Biochemist: The target is a YolD-like family protein from Bacillus, and the binder is an antibody Fv. Residues are numbered sequentially along each chain.
Target sequence: MLPEHVARLNPIIDEQQAEEFEAAIAYAMSVNKPLIFSIYESGVVNQLKGFTQYINYEKKMLHIKELSDDIHFVLLDDIVGVSYD
Starting design, VH and VL: VH: QVQLVQSGAEVKKPGSSVKVSCKASGGIFNQLRISWVRQAPGQGLEWMGGIFPFFRLKNYAQKFQGRVTITADESTSTAYMELSSLRSEDTAVYYCARPDNNDDDQSSSNDNFGAIWGQGTTVTVSS VL: QSALTQPASVSASPGQSITISCTGTSSDDGDFDYLSWYQQHPGKAPKLLIFDYKHLASGVSHRFSGSKSGNTASLTISGLQAEDEADYYCSSFDEGLIEVFGTGTKVTVL

Structure prediction before any mutation:
Amino acid sequence: MLPEHVARLNPIIDEQQAEEFEAAIAYAMSVNKPLIFSIYESGVVNQLKGFTQYINYEKKMLHIKELSDDIHFVLLDDIVGVSYD
Amino acid sequence: QVQLVQSGAEVKKPGSSVKVSCKASGGIFNQLRISWVRQAPGQGLEWMGGIFPFFRLKNYAQKFQGRVTITADESTSTAYMELSSLRSEDTAVYYCARPDNNDDDQSSSNDNFGAIWGQGTTVTVSS
Amino acid sequence: QSALTQPASVSASPGQSITISCTGTSSDDGDFDYLSWYQQHPGKAPKLLIFDYKHLASGVSHRFSGSKSGNTASLTISGLQAEDEADYYCSSFDEGLIEVFGTGTKVTVL
Repeated sequence: MLPEHVARLNPIIDEQQAEEFEAAIAYAMSVNKPLIFSIYESGVVNQLKGFTQYINYEKKMLHIKELSDDIHFVLLDDIVGVSYD
Repeated sequence: QVQLVQSGAEVKKPGSSVKVSCKASGGIFNQLRISWVRQAPGQGLEWMGGIFPFFRLKNYAQKFQGRVTITADESTSTAYMELSSLRSEDTAVYYCARPDNNDDDQSSSNDNFGAIWGQGTTVTVSS
Repeated sequence: QSALTQPASVSASPGQSITISCTGTSSDDGDFDYLSWYQQHPGKAPKLLIFDYKHLASGVSHRFSGSKSGNTASLTISGLQAEDEADYYCSSFDEGLIEVFGTGTKVTVL
């Protein structure tokens, strides 16, 4: 059985990718536009579409509201993709 | 309740620099973009640049690249715009502005959008 | 340059309707989904009227409305009143975090 550091290390995004995601989040918040987030957690990438309503700076955590009004709390460091629409 | 209060009017000589401040009061400073827009006498609005304080992201209009510096100080909730190598055509009113997400309508995140503008700072460049 | 072009002036009598156009360049296909309209009275800061090309900002009269077709956005003021005499600007904000203001339109109430 392989060690579980197999376990689900977050993919490392480079500085340029991080800057691109931050710019997309900044733009979308400025124009009240939803984004599609790709979130890596425990070896799985899931997509979440929603509006960034608030950023907790100390926790580096986004509060993302889906179109269904459900609110998700997502660590910035877990985001591995951001796209429009 | 959120206000943007700008520093007072300035008279400057050509070739000098000016630094205008924009203090946010009554709200969260670092969540939303602060834009700088100027208006020369009898002229239209001209975007100069902006900053997202949380991400420290800055963008400048091409016309001002190399002459404008926009910064923010989160501890004082203040943004700054500095314009160097002033010319007479830089005589204008300088505004800061940001979006206003009205929290009074918590049931819909996309329907209650506004904007907050500072009162303007007159900069006169004359010899 | 990458400009939003507006008519320089528009005038009409009280109670009439006016429409102000805001046209992007032909080299800019112009996605106006996030276009804003601002009103500015002399000596005052601009005031947001419309965001997302058609949605009224908080506290703005329903006499203002916005629409778009192709690379042109339009602001309509119905039931024109004396206080509507002001300068009007469209504004766009793109994914590169660049803002552009239109050339501005002076509205005169006759």
How does this design sit?

Structural biologist: Three phenylalanines in VH, F52, F54 and F55, lie with L57 over the target's helix residues E22, A23, I25 and A26 and its residues I55 and Y57. VH I28 and Q31 meet target Y54, with Q31 also at I55, while F113 meets target N32. VL covers the other side: Y34 touches target V31 and K33, and F93, E95 and L97 gather around target Y27. All of this, outcomes included, comes from a structure prediction model rather than from measurement, and real binding may differ.

Biochemist: The first mutant is F52M in VH. F52 rests against target A26. What does methionine do?

Structural biologist: It is predicted to impair binding, so the starting design stays the reference. M52 isn't placed reliably, so no contacts can be read for it. Losing the aromatic ring beside A26 is a plausible cause.

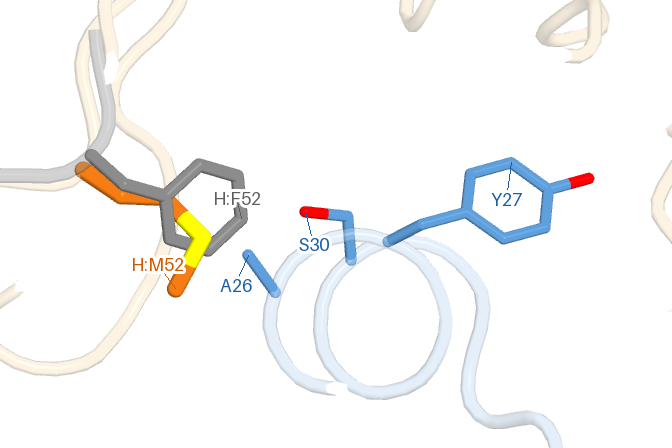
Close-up of VH F52M with target A26, Y27 and S30; the old side chain is gray, the new one orange and the target's residues blue. In every panel, a dashed line is a polar contact in that particular model; the text goes by what most predictions agree on, which may be fewer bonds.

Biochemist: Next is F55N in VH. F55 touches target E22, I25 and I55.

Structural biologist: This substitution is predicted to impair binding severely, and the reference is unchanged. N55 has no dependable position in the model. A likely reason is that a small polar amide replaces a large nonpolar ring beside I25 and I55.

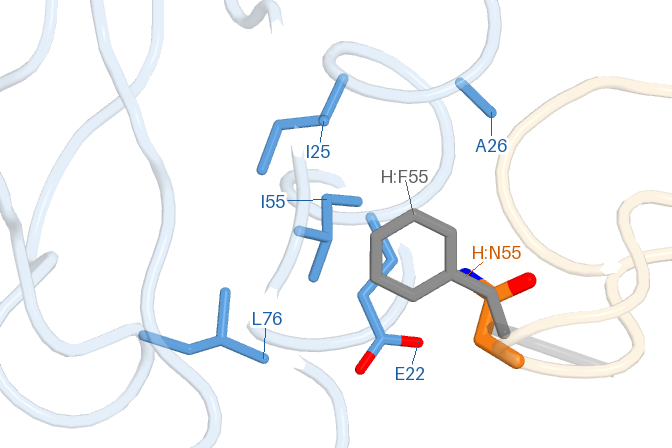
Close-up of VH F55N, laid onto the earlier design's pose, with target E22, I25, A26, I55 and L76.

Biochemist: And N30P in VH? N30 has no lasting contact with the target.

Structural biologist: Predicted binding hardly moves, and the reference stays. P30 makes no lasting contact either, which fits a position that contributes little directly.

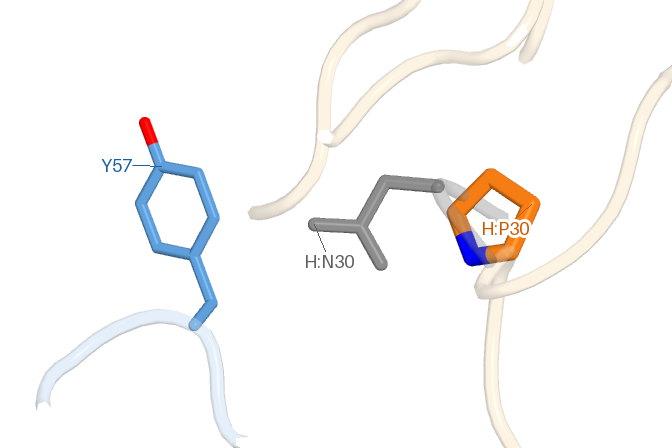
Close-up of VH N30P with target Y57.

Biochemist: One residue along, the mutant is Q31N. Q31 touches target Y54 and I55, and its side chain hydrogen-bonds to the backbone of I55.

Structural biologist: Q31N is predicted to improve binding and becomes the reference. N31 keeps both contacts and the hydrogen bond, and adds target M29, although VH F113 loses its contact with target N32. Perhaps the shorter amide simply suits this spot better.

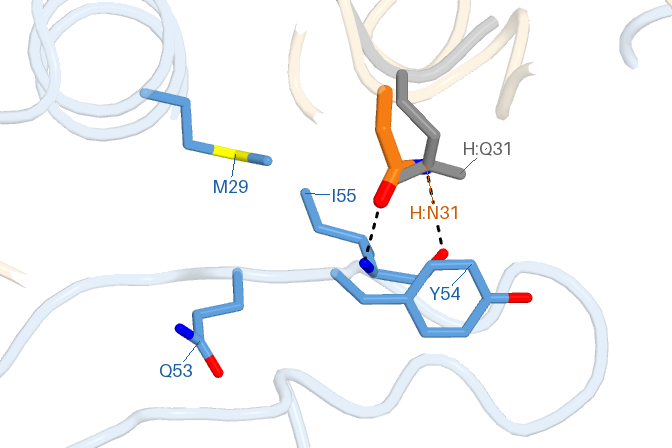
Close-up of VH Q31N with target M29, Q53, Y54 and I55.

Biochemist: With N31 in place, R33G in VH follows. R33 only grazes target S30.

Structural biologist: Glycine is predicted to impair binding, so R33 remains in the reference. The graze on S30 disappears, yet VH F54 gains target K60, F55 gains A26 and E74 gains Y57. Those contacts don't explain the loss; the missing side chain may matter in some way they don't show.

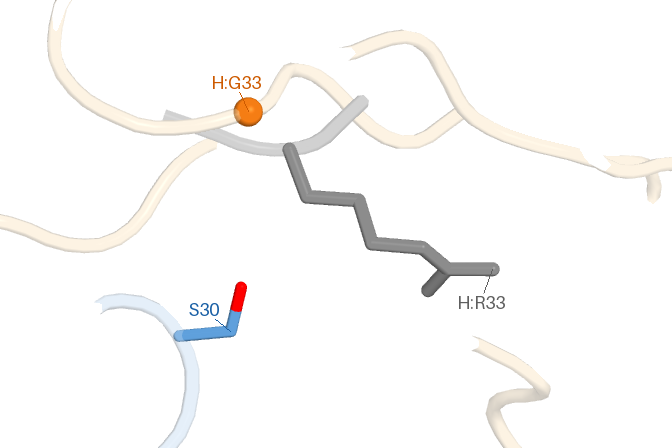
Close-up of VH R33G with target S30.

Biochemist: Back to position 52 in VH, now with F52Y. In this reference F52 touches target A26 and M29.

Structural biologist: The predicted impairment is large, and F52 stays. Y52 keeps A26 but loses M29, while F54 picks up target K60 and F55 picks up A26. Tyrosine retains the ring, so the added polar hydroxyl in nonpolar surroundings is the likelier problem.

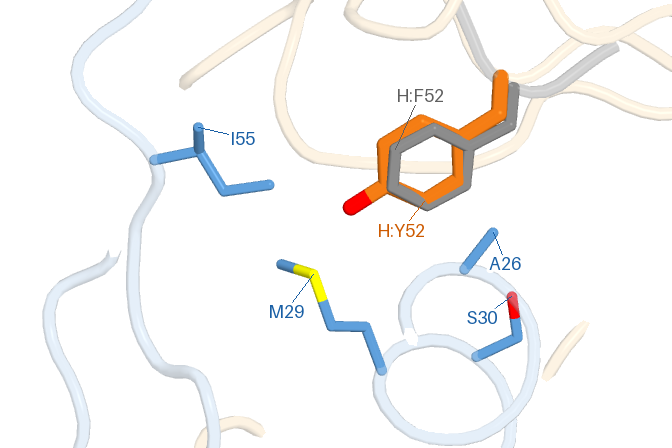
Close-up of VH F52Y with target A26, M29, S30 and I55.

Biochemist: The next mutant combines three VH substitutions: F54Y, F55Y and S107T. F54 touches target I55 and Y57, F55 touches E22, I25 and I55, and S107 has no lasting contact.

Structural biologist: Together they are predicted to impair binding severely, and none is kept. The model places none of the three new side chains reliably. Two added hydroxyls near nonpolar target residues could be to blame, but this mutant can't divide the responsibility.

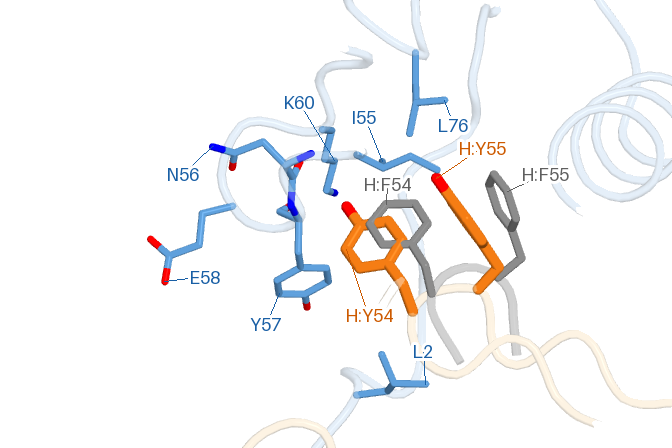
Close-up of VH F54Y and F55Y, laid onto the earlier design's pose, with target L2, I55, N56, Y57, E58, K60 and L76.

Biochemist: What about L57Y in VH? L57 sits on target A23.

Structural biologist: It is predicted to impair binding by a wide margin, leaving the reference as it was. Y57 still touches A23, so the contact list doesn't account for the loss. Tyrosine's extra bulk and polarity beside a small alanine may be the trouble.

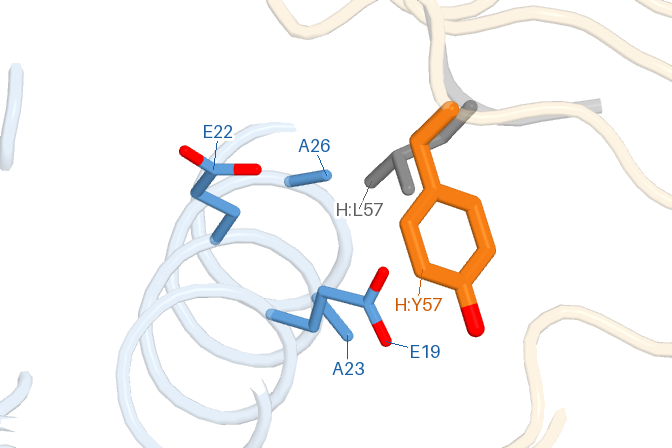
Close-up of VH L57Y with target E19, E22, A23 and A26.

Biochemist: F55L in VH keeps a nonpolar side chain. F55 still touches target E22, I25 and I55.

Structural biologist: Leucine is predicted to impair binding, though less drastically than asparagine did there, and F55 stays. L55 touches target A26 and I55 but loses E22 and I25, and VH F52 loses M29. Being nonpolar seems to help without fully replacing the larger aromatic ring.

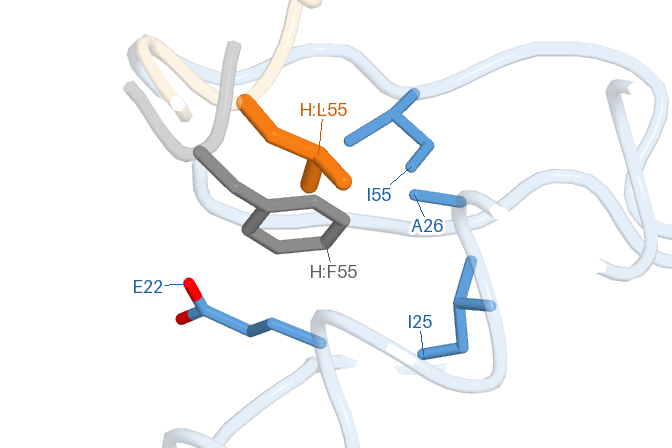
Close-up of VH F55L with target E22, I25, A26 and I55.

Biochemist: Position 33 in VH returns with R33Y. The arginine, again, just grazes target S30.

Structural biologist: This one is predicted to improve binding, and Y33 joins N31 in the reference. Y33 also only grazes S30. Elsewhere, VH F113 regains target N32 and VL D52 forms a salt bridge with target K33, while VH N31 loses Y54. The benefit may therefore be indirect, through those opposite charges for instance.

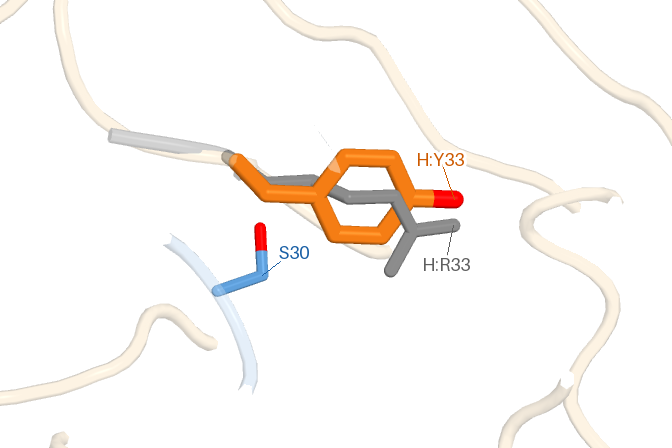
Close-up of VH R33Y with target S30.

Biochemist: Turning to VL, the substitution is E95P. E95 touches target Y27 and Y84.

Structural biologist: Predicted binding is essentially level, so the reference keeps E95. P95 touches the same two tyrosines, which suggests that the glutamate's charge matters little here.

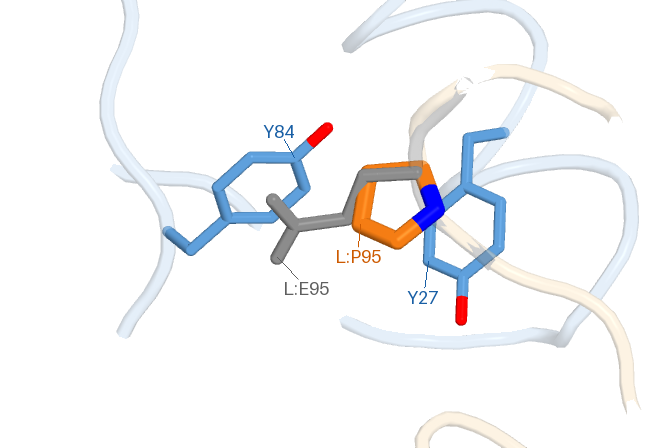
Close-up of VL E95P with target Y27 and Y84.

Biochemist: Now F55Y in VH, by itself. F55 currently touches target E22, I25, I55 and L76.

Structural biologist: Alone, it is predicted to impair binding severely, and F55 is retained. Y55 has no trustworthy placement. The hydroxyl probably sits poorly among I25, I55 and L76. So F55Y is enough to cause a large loss, while F54Y and S107T remain unjudged individually.

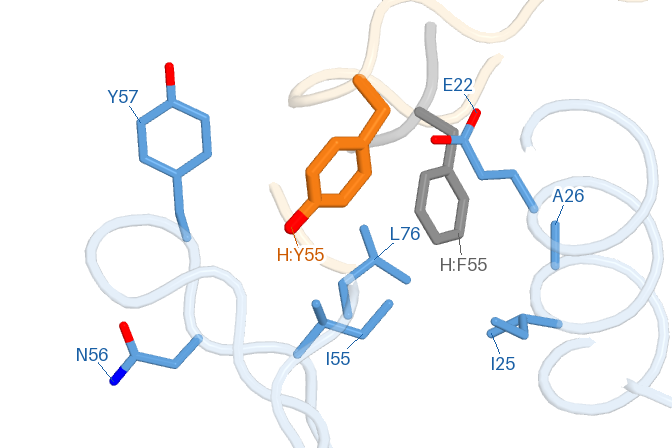
Close-up of VH F55Y, laid onto the earlier design's pose, with target E22, I25, A26, I55, N56, Y57 and L76.

Biochemist: Y34F in VL removes a hydroxyl instead of adding one. Y34 touches target V31 and K33.

Structural biologist: It is predicted to improve binding, and F34 enters the reference. The contacts with V31 and K33 are unchanged. The tyrosine's hydroxyl had no listed hydrogen bond to the target, so a plausible gain is not having to bury a polar group beside V31.

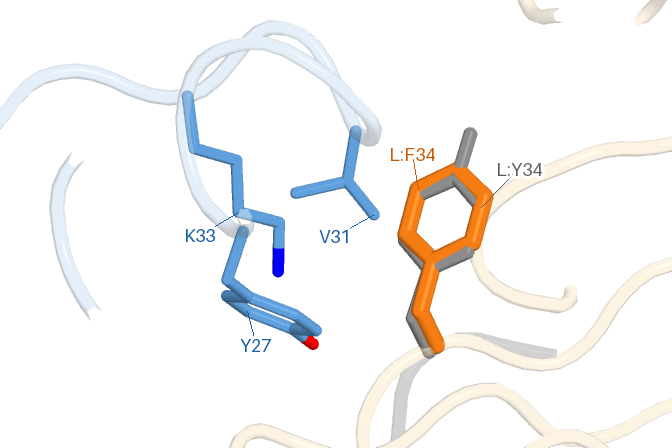
Close-up of VL Y34F with target Y27, V31 and K33.

Biochemist: What happens with N101R in VH? N101 touches target N32, and its side chain hydrogen-bonds to the backbone of M29.

Structural biologist: There is little predicted change, and N101 stays. R101 keeps both interactions and adds a hydrogen bond to the backbone of target T52, but VH F52 loses M29. The gain and the loss may roughly cancel.

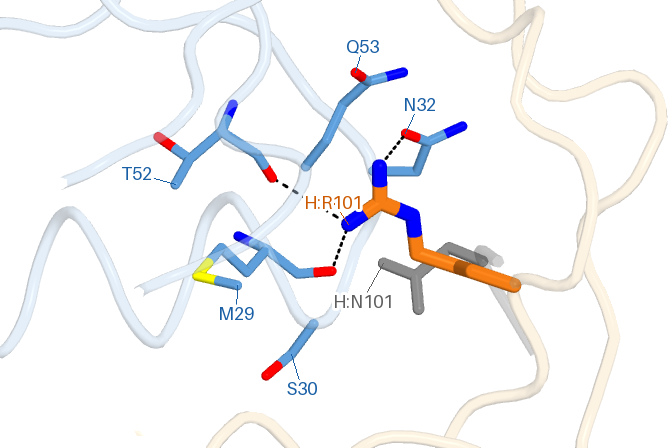
Close-up of VH N101R with target M29, S30, N32, T52 and Q53.

Biochemist: E95P in VL comes round again, now beside F34. E95 still touches target Y27 and Y84.

Structural biologist: Predicted binding is again about equal, and the reference keeps E95. P95 preserves both contacts, so the new neighbor doesn't alter the earlier reading: charge seems unimportant here.

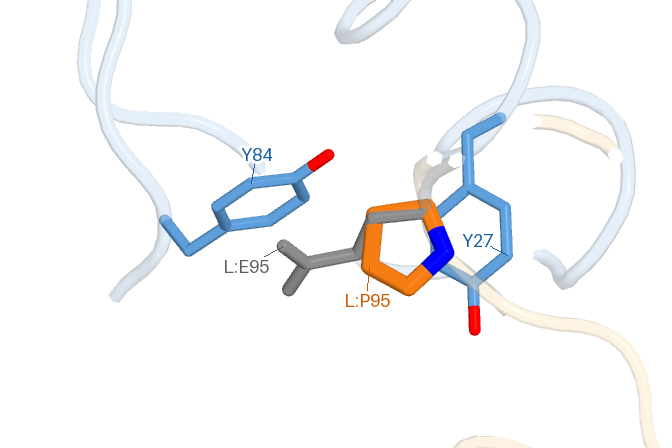
Close-up of VL E95P, beside F34, with target Y27 and Y84.

Biochemist: The next mutant joins L57I and P99W in VH with D33A in VL. L57 touches target E22 and A23, P99 touches S30, and VL D33 grazes Y27 and K33.

Structural biologist: The trio is predicted to improve binding, and all three substitutions are carried forward. I57 keeps A23 but not E22, W99 stays on S30, and A33 grazes only Y27. VH F52 also loses M29. These contacts don't explain the gain, and no mutant separates the three, so none can claim the credit.

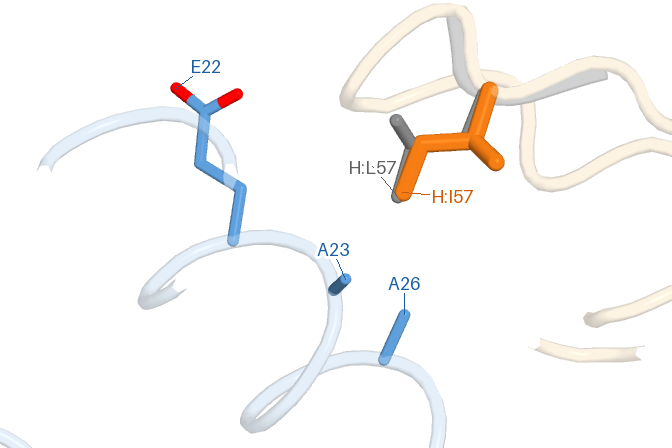
Close-up of VH L57I with target E22, A23 and A26.

Biochemist: That is the last mutant. Where does the reference end up?

Structural biologist: It is the best design overall, with a large predicted improvement over the start. It carries Q31N, R33Y, L57I and P99W in VH, and D33A and Y34F in VL.
Final design, VH and VL: VH: QVQLVQSGAEVKKPGSSVKVSCKASGGIFNNLYISWVRQAPGQGLEWMGGIFPFFRIKNYAQKFQGRVTITADESTSTAYMELSSLRSEDTAVYYCARWDNNDDDQSSSNDNFGAIWGQGTTVTVSS VL: QSALTQPASVSASPGQSITISCTGTSSDDGDFAFLSWYQQHPGKAPKLLIFDYKHLASGVSHRFSGSKSGNTASLTISGLQAEDEADYYCSSFDEGLIEVFGTGTKVTVL

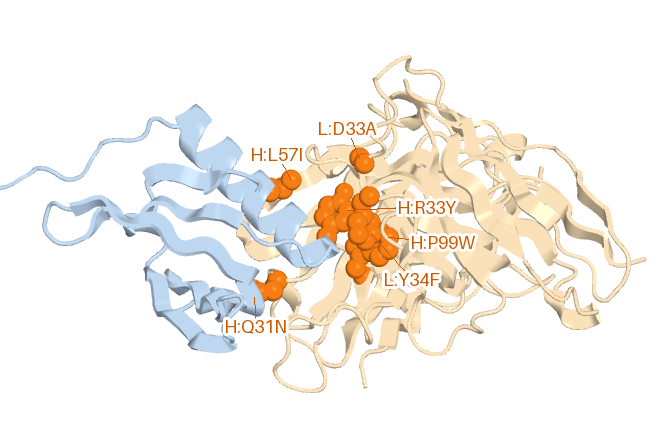
The whole final complex, with the target pale blue, the binder pale orange and the side chains that differ from the start as orange spheres.

Biochemist: So what does this target want from a binder?

Structural biologist: The predictions favor a nonpolar, aromatic core in VH. F52 lies against target A26, and F55 against E22, I25, I55 and L76. At both positions phenylalanine outranks every alternative tried, including tyrosine, so both a lost ring and an added hydroxyl are best avoided. F54, on target I55 and Y57, looks similar but was never changed alone. Beside A23, position 57 favors a compact aliphatic side chain over tyrosine; isoleucine is acceptable there, though its own share of the gain is unknown.

Biochemist: And around that core?

Structural biologist: At VH 31, a short amide that reaches the backbone of target I55 is favored. At VH 33, tyrosine ranks above arginine and arginine above glycine, for reasons the contacts leave unclear. In VL, F34 suits target V31 and K33 better than tyrosine does, while F93 and L97 add nonpolar contact at Y27, though neither was varied. VH 30, VH 101 and VL 95 tolerate the substitutions tried, so they offer freedom more than predicted affinity. W99 in VH and A33 in VL are promising only as part of their trio.